The target is ribosomal RNA large subunit methyltransferase H from Eubacteriales.

Target sequence: MNIICISPLKKLDSPYAEAVREYEKRLGRYCKIKLFSTKSAPPWSPAAEILTITSGLAGAPMLSSEEFAARLAQYGLNGQTRLHFILADGPAVSENCLSLSHAQLSQPLLTVLLYEQIYRAFRIIHRHSYHK

Starting binder sequence: MISDESFAKILNDLVREQVPGSGYRVRIEDGKVYLLNPDGEVVRTYDRDDVEILGFDFLDYIRSQ

Predicted structure:
């Protein structure tokens, strides 16, 4: 699975950049994942599943870690191999969005939490596979 | 692997952003994550390798105090 995360920030500072790189290393056994700024992101493919990531937005759905893992697993079963996560730059978001927290988070924290949630999702998916 | 110091900074930034002025702090030592109250007492402990999102547990706990 190929995952692209798109941030409105031009650059993440320490320690957030370091945390993202560590999660990328841990995720390397499960998927290909890379963080881009909005300006540097590759063109979106119509074949990609696109999810907008927010926090602290009333009405935006929140998923449990198990629900998020199930959604990622279902994409794999449906042959969907490309996911784009767009880190929202404000309160207005697309109809296909997820909130990661009831609390509004800064972009650096939201980015790290997204990576943590993706990592946890793959750990849950592979935990179910290895429990056979 | 991100250092314990750097990960603790991220978690402390989360607490400061979401519950400003609470006085709670996070310390990470030897693979354990400790939540400290304003008096410096450990009130919650987690394993660092836990796949749970630590920030939610910390915020919910702090807000309930």
């Amino acid at each position: 699975m190929n995952i692209i995360c798109i941030s409105p920030l031009k650059k993440l500072d320490s320690p957030y950049a370091e945390a993202v790189r560590e999660y990328e290393k841990r995720l390397g056994r499960y998927c290909k994942i890379k963080l881009f700024s909005t300006k540097s992101a590759p063109p979106w493919s119509p074949a990609a599943e696109i999810l907008t990531i927010t926090s602290g937005l009333a009405g935006a759905p929140m998923l449990s870690s198990e629900e998020f893992a199930a959604r990622l697993a279902q994409y794999g079963l449906n042959g969907q191999t490309r996911l784009h996560f767009i880190l929202a730059d404000g309160p207005a978001v697309s109809e296909n969005c997820l909130s990661l927290s009831h609390a509004q988070l800064s972009q650096p924290l939201l980015t790290v939490l997204l990576y943590e949630q993706i990592y946890r999702a793959f750990r849950i998916i592979h935990r179910h596979s290895y429990h056979k | 692997m991100i250092s314990d110091e750097s990960f603790a900074k991220i978690l402390n930034d989360l607490v400061r952003e979401q519950v400003p002025g609470s006085g709670y702090r996070v310390r990470i030592e030897d693979g354990k994550v400790y939540l400290l109250n304003p008096d410096g007492e450990v009130v919650r402990t987690y394993d660092r390798d836990d796949v749970e999102i630590l920030g939610f547990d910390f915020l919910d706990y702090i807000r309930s105090q």

Every structure and every effect on binding described here is a computed prediction, not a measurement.

## Step 1: M1A, E52Q

Together, M1A and E52Q are predicted to leave binding about the same. At the binder's N-terminus, alanine gives up M1's backbone hydrogen bond to target E22. Loop residue 52, which only grazed target E116 and R120, now rests against R120. These changes may be minor or may cancel, and the starting design stays.

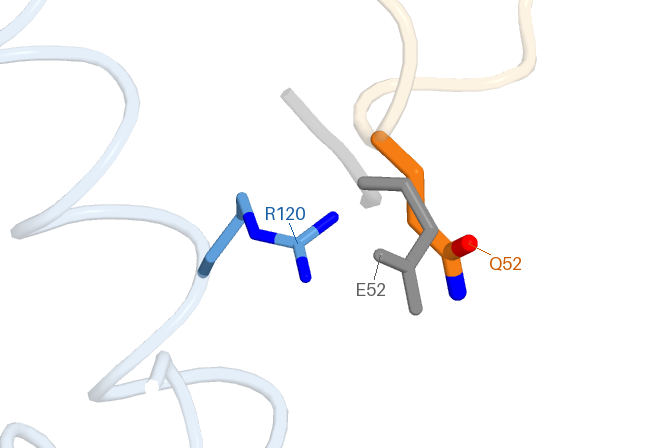
E52Q beside target R120, with the old side chain gray, the new one orange and target residues blue. Throughout, dashed lines are the polar contacts of just the one model drawn; a bond that most other predictions lack is treated as absent in the text.

## Step 2: I10V, E17D, L54Q

The combination I10V, E17D and L54Q is predicted to weaken binding. The variant cannot be placed reliably, so its contacts are unknown. In the binder's first helix, I10 lay against target P15 and Y16, while E17 hydrogen-bonded to target S106 and touched L109. Shortening both may loosen that fit, but L54Q in the second helix could also be responsible. None is kept.

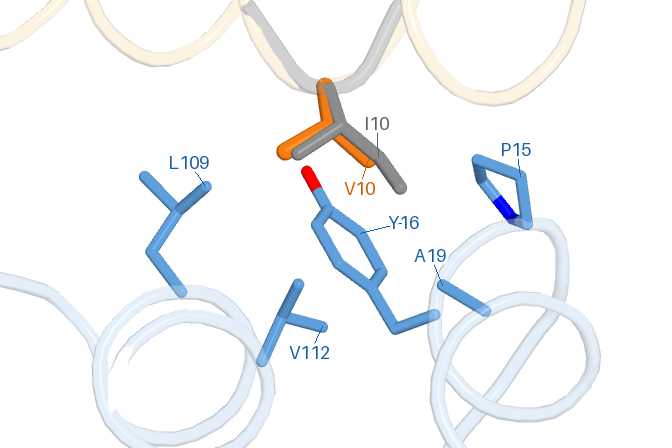
I10V laid onto the earlier pose, near target P15, Y16, A19, L109 and V112.

## Step 3: I2A, F7V, K9R

With I2A, F7V and K9R, predicted binding diminishes, and no dependable pose emerges. Binder I2 had covered target A19 and E22, F7 had brushed Y23, and K9 had leaned on P15. Removing hydrophobic bulk at positions 2 and 7 is a plausible but unproven cause. The set is dropped.

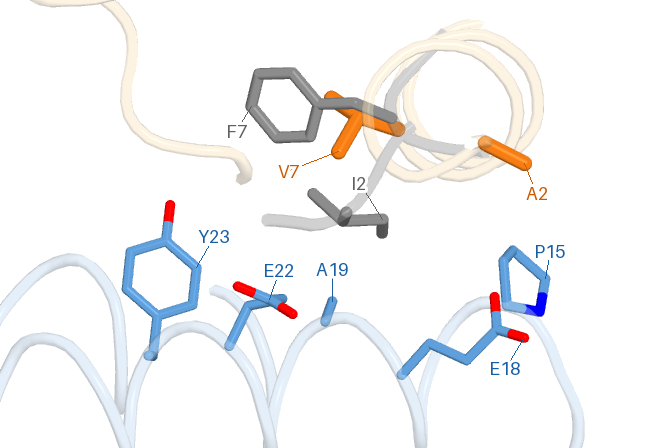
I2A and F7V laid onto the earlier pose, near target P15, E18, A19, E22 and Y23.

## Step 4: S6D, I10L, F56E

S6D, I10L and F56E are jointly predicted to weaken binding, again leaving the pose uncertain. Binder S6 hydrogen-bonded to target E18, which an aspartate could repel. F56 sat against target M62, L100 and S101, a largely nonpolar patch ill suited to glutamate. Either could explain the loss, as could reshaping I10, and all are discarded.

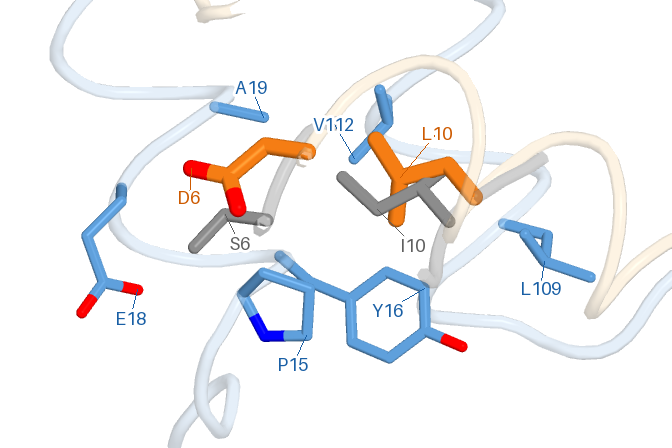
I10L and S6D, with target P15, Y16, E18, A19, L109 and V112.

## Step 5: I2L

I2L makes no appreciable difference to predicted binding. Leucine keeps the contact with target A19 and exchanges E22 for E18, suggesting that this loop position accepts either hydrophobic shape. The design retains isoleucine.

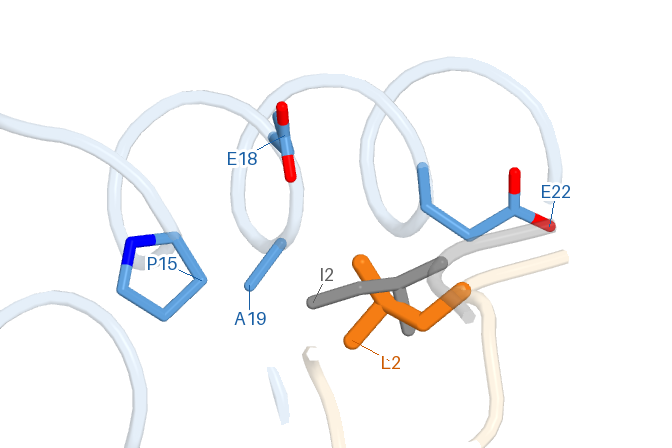
I2L among target P15, E18, A19 and E22.

## Step 6: R63K

Predicted binding holds about level with R63K. This arginine in the second helix only skimmed target A103, and lysine finds no lasting partner. Binder M1's backbone hydrogen bond to target E22 also disappears, apparently at little cost. R63 stays.

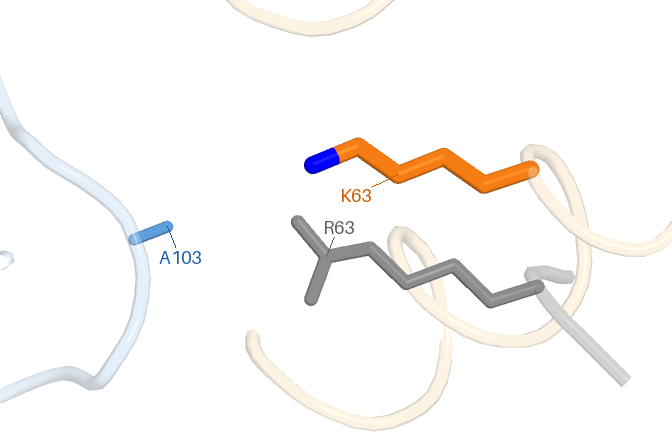
R63K near target A103.

## Step 7: M1R, F7Y

The pair M1R and F7Y is predicted to leave binding essentially unchanged. Binder R1 loses the backbone hydrogen bond to target E22 and only brushes E22 and R26, while Y7 loses phenylalanine's faint contact with target Y23. As in step 1, the first residue seems to matter little. Neither mutation is adopted.

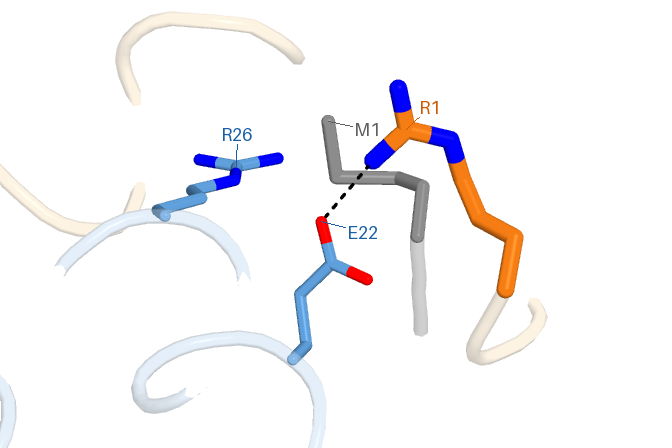
M1R near target E22 and R26.

## Step 8: Q18E

Q18E is predicted to boost binding greatly. In the binder's first helix, glutamine lay against target A103 and L105 and hydrogen-bonded to the backbone of Q104. Glutamate keeps the L105 contact but bonds to S101 instead. A carboxylate is a strong hydrogen-bond acceptor, and it may anchor this helix more firmly to the target loop. This becomes the best design so far.

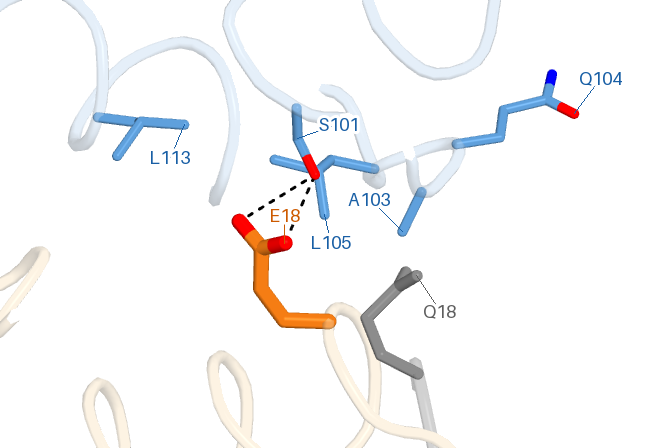
Q18E with target S101, A103, Q104, L105 and L113.

## Step 9: K9L, L54Q

Combining K9L with L54Q is predicted to weaken binding severely, and the binder no longer settles into a trustworthy pose. Binder K9 touched target P15, and L54 now lay against target L113, a hydrophobic contact that glutamine would serve poorly. L54Q was also in step 2, which makes it a suspect, though neither step isolates it. Both mutations are dropped.

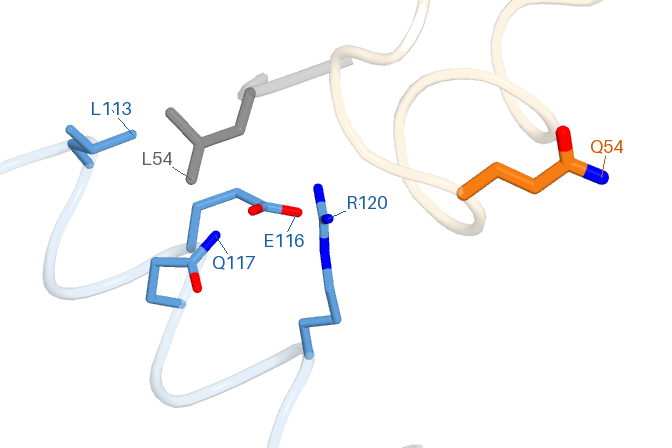
L54Q laid onto the earlier pose, near target L113, E116, Q117 and R120.

## Step 10: G55T

G55T is predicted to strengthen binding. The glycine in the second helix grazed target R120, and threonine has no persistent partner, so direct contact does not explain the gain. Elsewhere, binder I53 meets target Y119 and binder S6 hydrogen-bonds to target E18. Replacing a flexible glycine may steady the local backbone. G55T joins the best design so far.

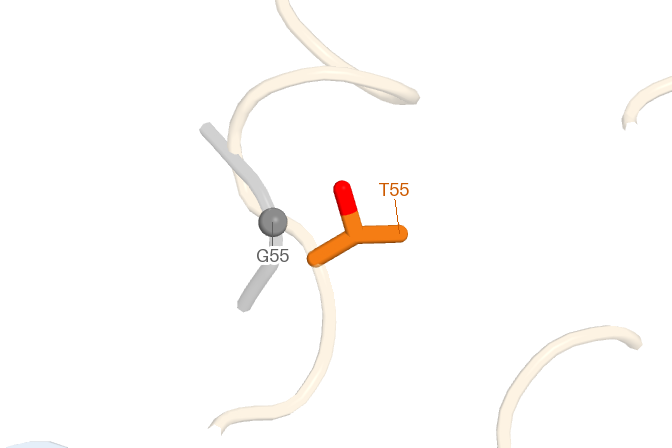
G55T, with no target residue close enough to be drawn.

## Step 11: I10V, E52F, L54Y

Predicted binding diminishes when I10V, E52F and L54Y are made together. Binder V10 keeps target P15 and Y16 and adds A19 and V112, while F52 trades a backbone hydrogen bond to target R26 for contact with Y119. Binder Y54, however, loses leucine's contact with target E116 and its backbone bond to Y23, and S6 lets go of target P15 and E18. The losses may outweigh the gains, and the set is not kept.

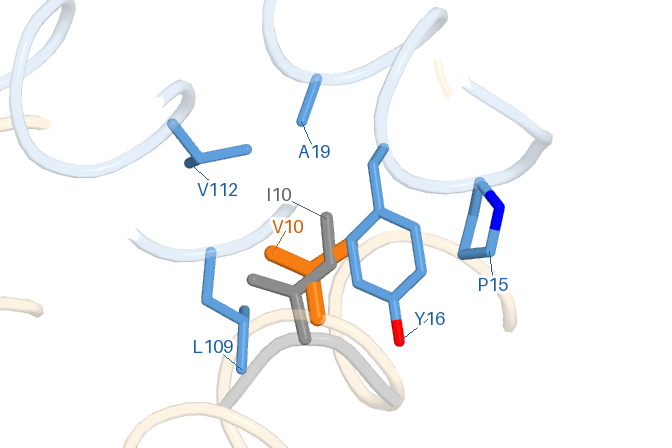
I10V among target P15, Y16, A19, L109 and V112.

## Step 12: I10V, D50E, E52F

I10V, D50E and E52F together are predicted to boost binding. Binder V10 again contacts target P15, Y16, A19 and V112. F52 now spreads across target E22, Y23, R26 and Y119, with a backbone hydrogen bond to Y23, and binder F7 settles against target A19 and Y23. The ring at 52 probably suits these aromatic neighbors and long side-chain stems. Loop residue 50 stays off the target in either form.

No single mutation can take the credit, but the contrast with step 11 points to keeping L54, adding D50E, or both. All three mutations are carried forward.

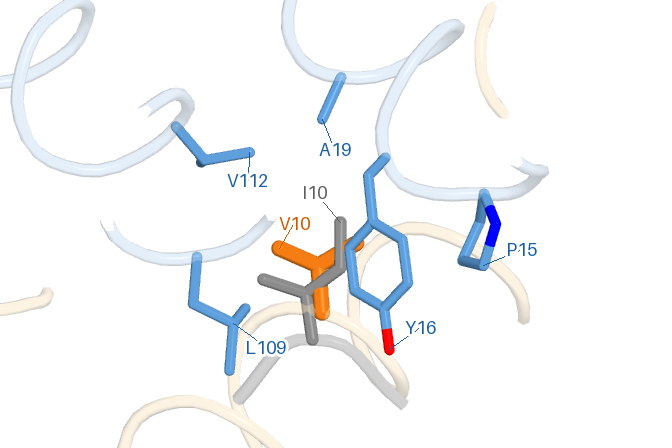
I10V with target P15, Y16, A19, L109 and V112.

## Step 13: L54Y

On its own, L54Y is predicted to diminish binding sharply. Leucine's backbone hydrogen bond to target E116 is lost, and tyrosine merely skims R120. Binder F7 also leaves target A19 and Y23, and F52 loses its backbone bond to Y23, although T55 gains contacts. The larger ring seems to disturb how its neighbors sit, which could also explain step 11. L54 stays.

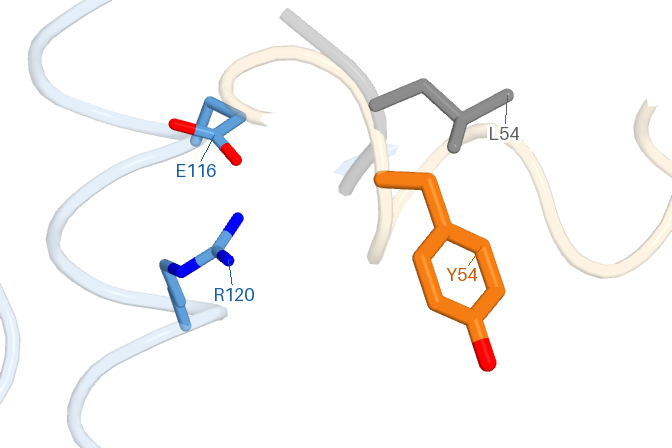
L54Y near target E116 and R120.

## Step 14: E17V

A large drop in predicted binding follows E17V. Binder E17 hydrogen-bonded to both the side chain and the backbone of target S106 and rested against L109. Valine can form neither bond and touches only L105, while binder E18 loses its own L105 contact. The site appears to need a polar group with enough reach, consistent with the shorter aspartate in step 2. E17 is retained.

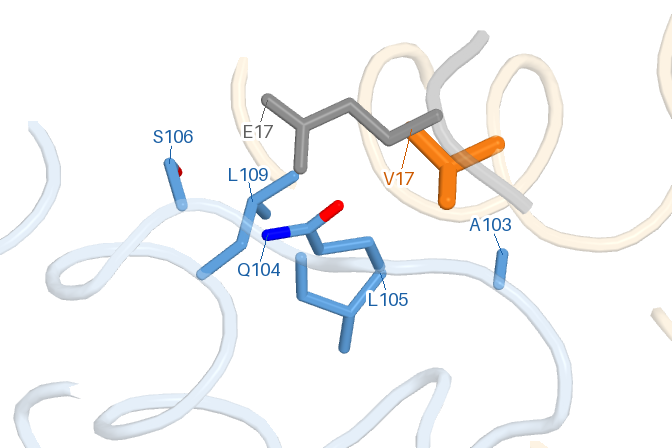
E17V with target A103, Q104, L105, S106 and L109.

## Step 15: E18D, Y46F

The binder mutations E18D and Y46F are predicted to strengthen binding. Aspartate keeps the hydrogen bond to target S101 but gives up L105, and position 46, on a strand, has no stable target contact before or after. The second helix engages more closely: binder T55 meets target E116, L59 meets L113, and R63 hydrogen-bonds to the backbone of L100. The shorter carboxylate may draw the binder in, though an internal effect of F46 is also possible. Both enter the best design so far.

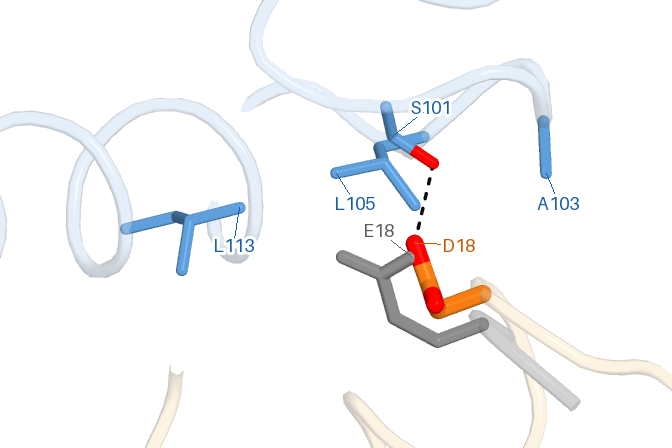
E18D with target S101, A103, L105 and L113.

## Step 16: F52E, T55V

F52E with T55V is predicted to weaken binding markedly. Binder E52 loses phenylalanine's hold on target E22, Y23 and R26, and its charge may be unwelcome near E22. V55, lacking threonine's hydroxyl, loses the side-chain and backbone hydrogen bonds to target E116. The pose shifts, and binder F7 leaves target A19 and Y23. The two effects cannot be separated, and neither mutation is kept.

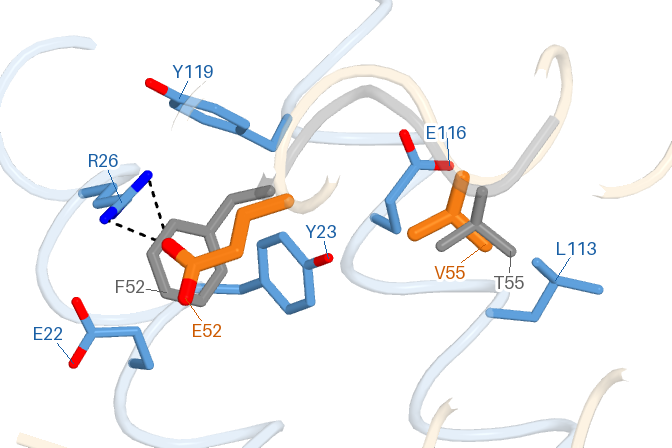
F52E and T55V with target E22, Y23, R26, L113, E116 and Y119.

## The final design

The best design overall comes from step 15 and carries I10V, Q18D, Y46F, D50E, E52F and G55T. It is predicted to bind far more strongly than the starting design, with a confidently modelled interface.

Final binder sequence: MISDESFAKVLNDLVREDVPGSGYRVRIEDGKVYLLNPDGEVVRTFDRDEVFILTFDFLDYIRSQ

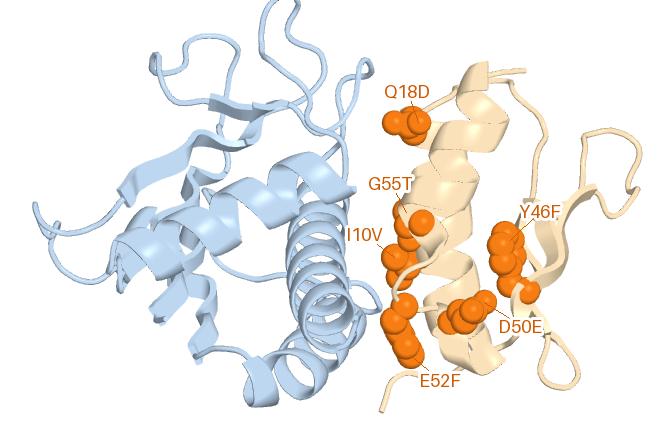
The final complex, with the target pale blue, the binder pale orange and side chains that differ from the start as orange spheres.

## What this target wants

The predictions favor hydrophobic side chains at binder positions 2, 7, 10 and 14, covering target P15, Y16, A19, Y23, L109, V112 and L113. Beside them, they favor carboxylates facing the target's loop serines: glutamate at 17 for S106, and glutamate or aspartate at 18 for S101. Binder D13 adds a hydrogen bond to target Y16.

Binder residues 52 to 59 carry the other side of the interface. Here the favored design has an aromatic ring at 52 against target E22, Y23 and R26, leucine at 54, and threonine at 55 bonding to E116. Hydrophobic I53, F56 and L59 lie along target L113 to R120, and D57 forms a salt bridge with R120, though these residues were not varied individually.

The clearest things to avoid are valine at 17 and tyrosine at 54. With less certainty, since they were tried only in combinations, the predictions also disfavor glutamine at 54, glutamate at 56, smaller side chains at 2 and 7, and removing the ring at 52 along with the hydroxyl at 55.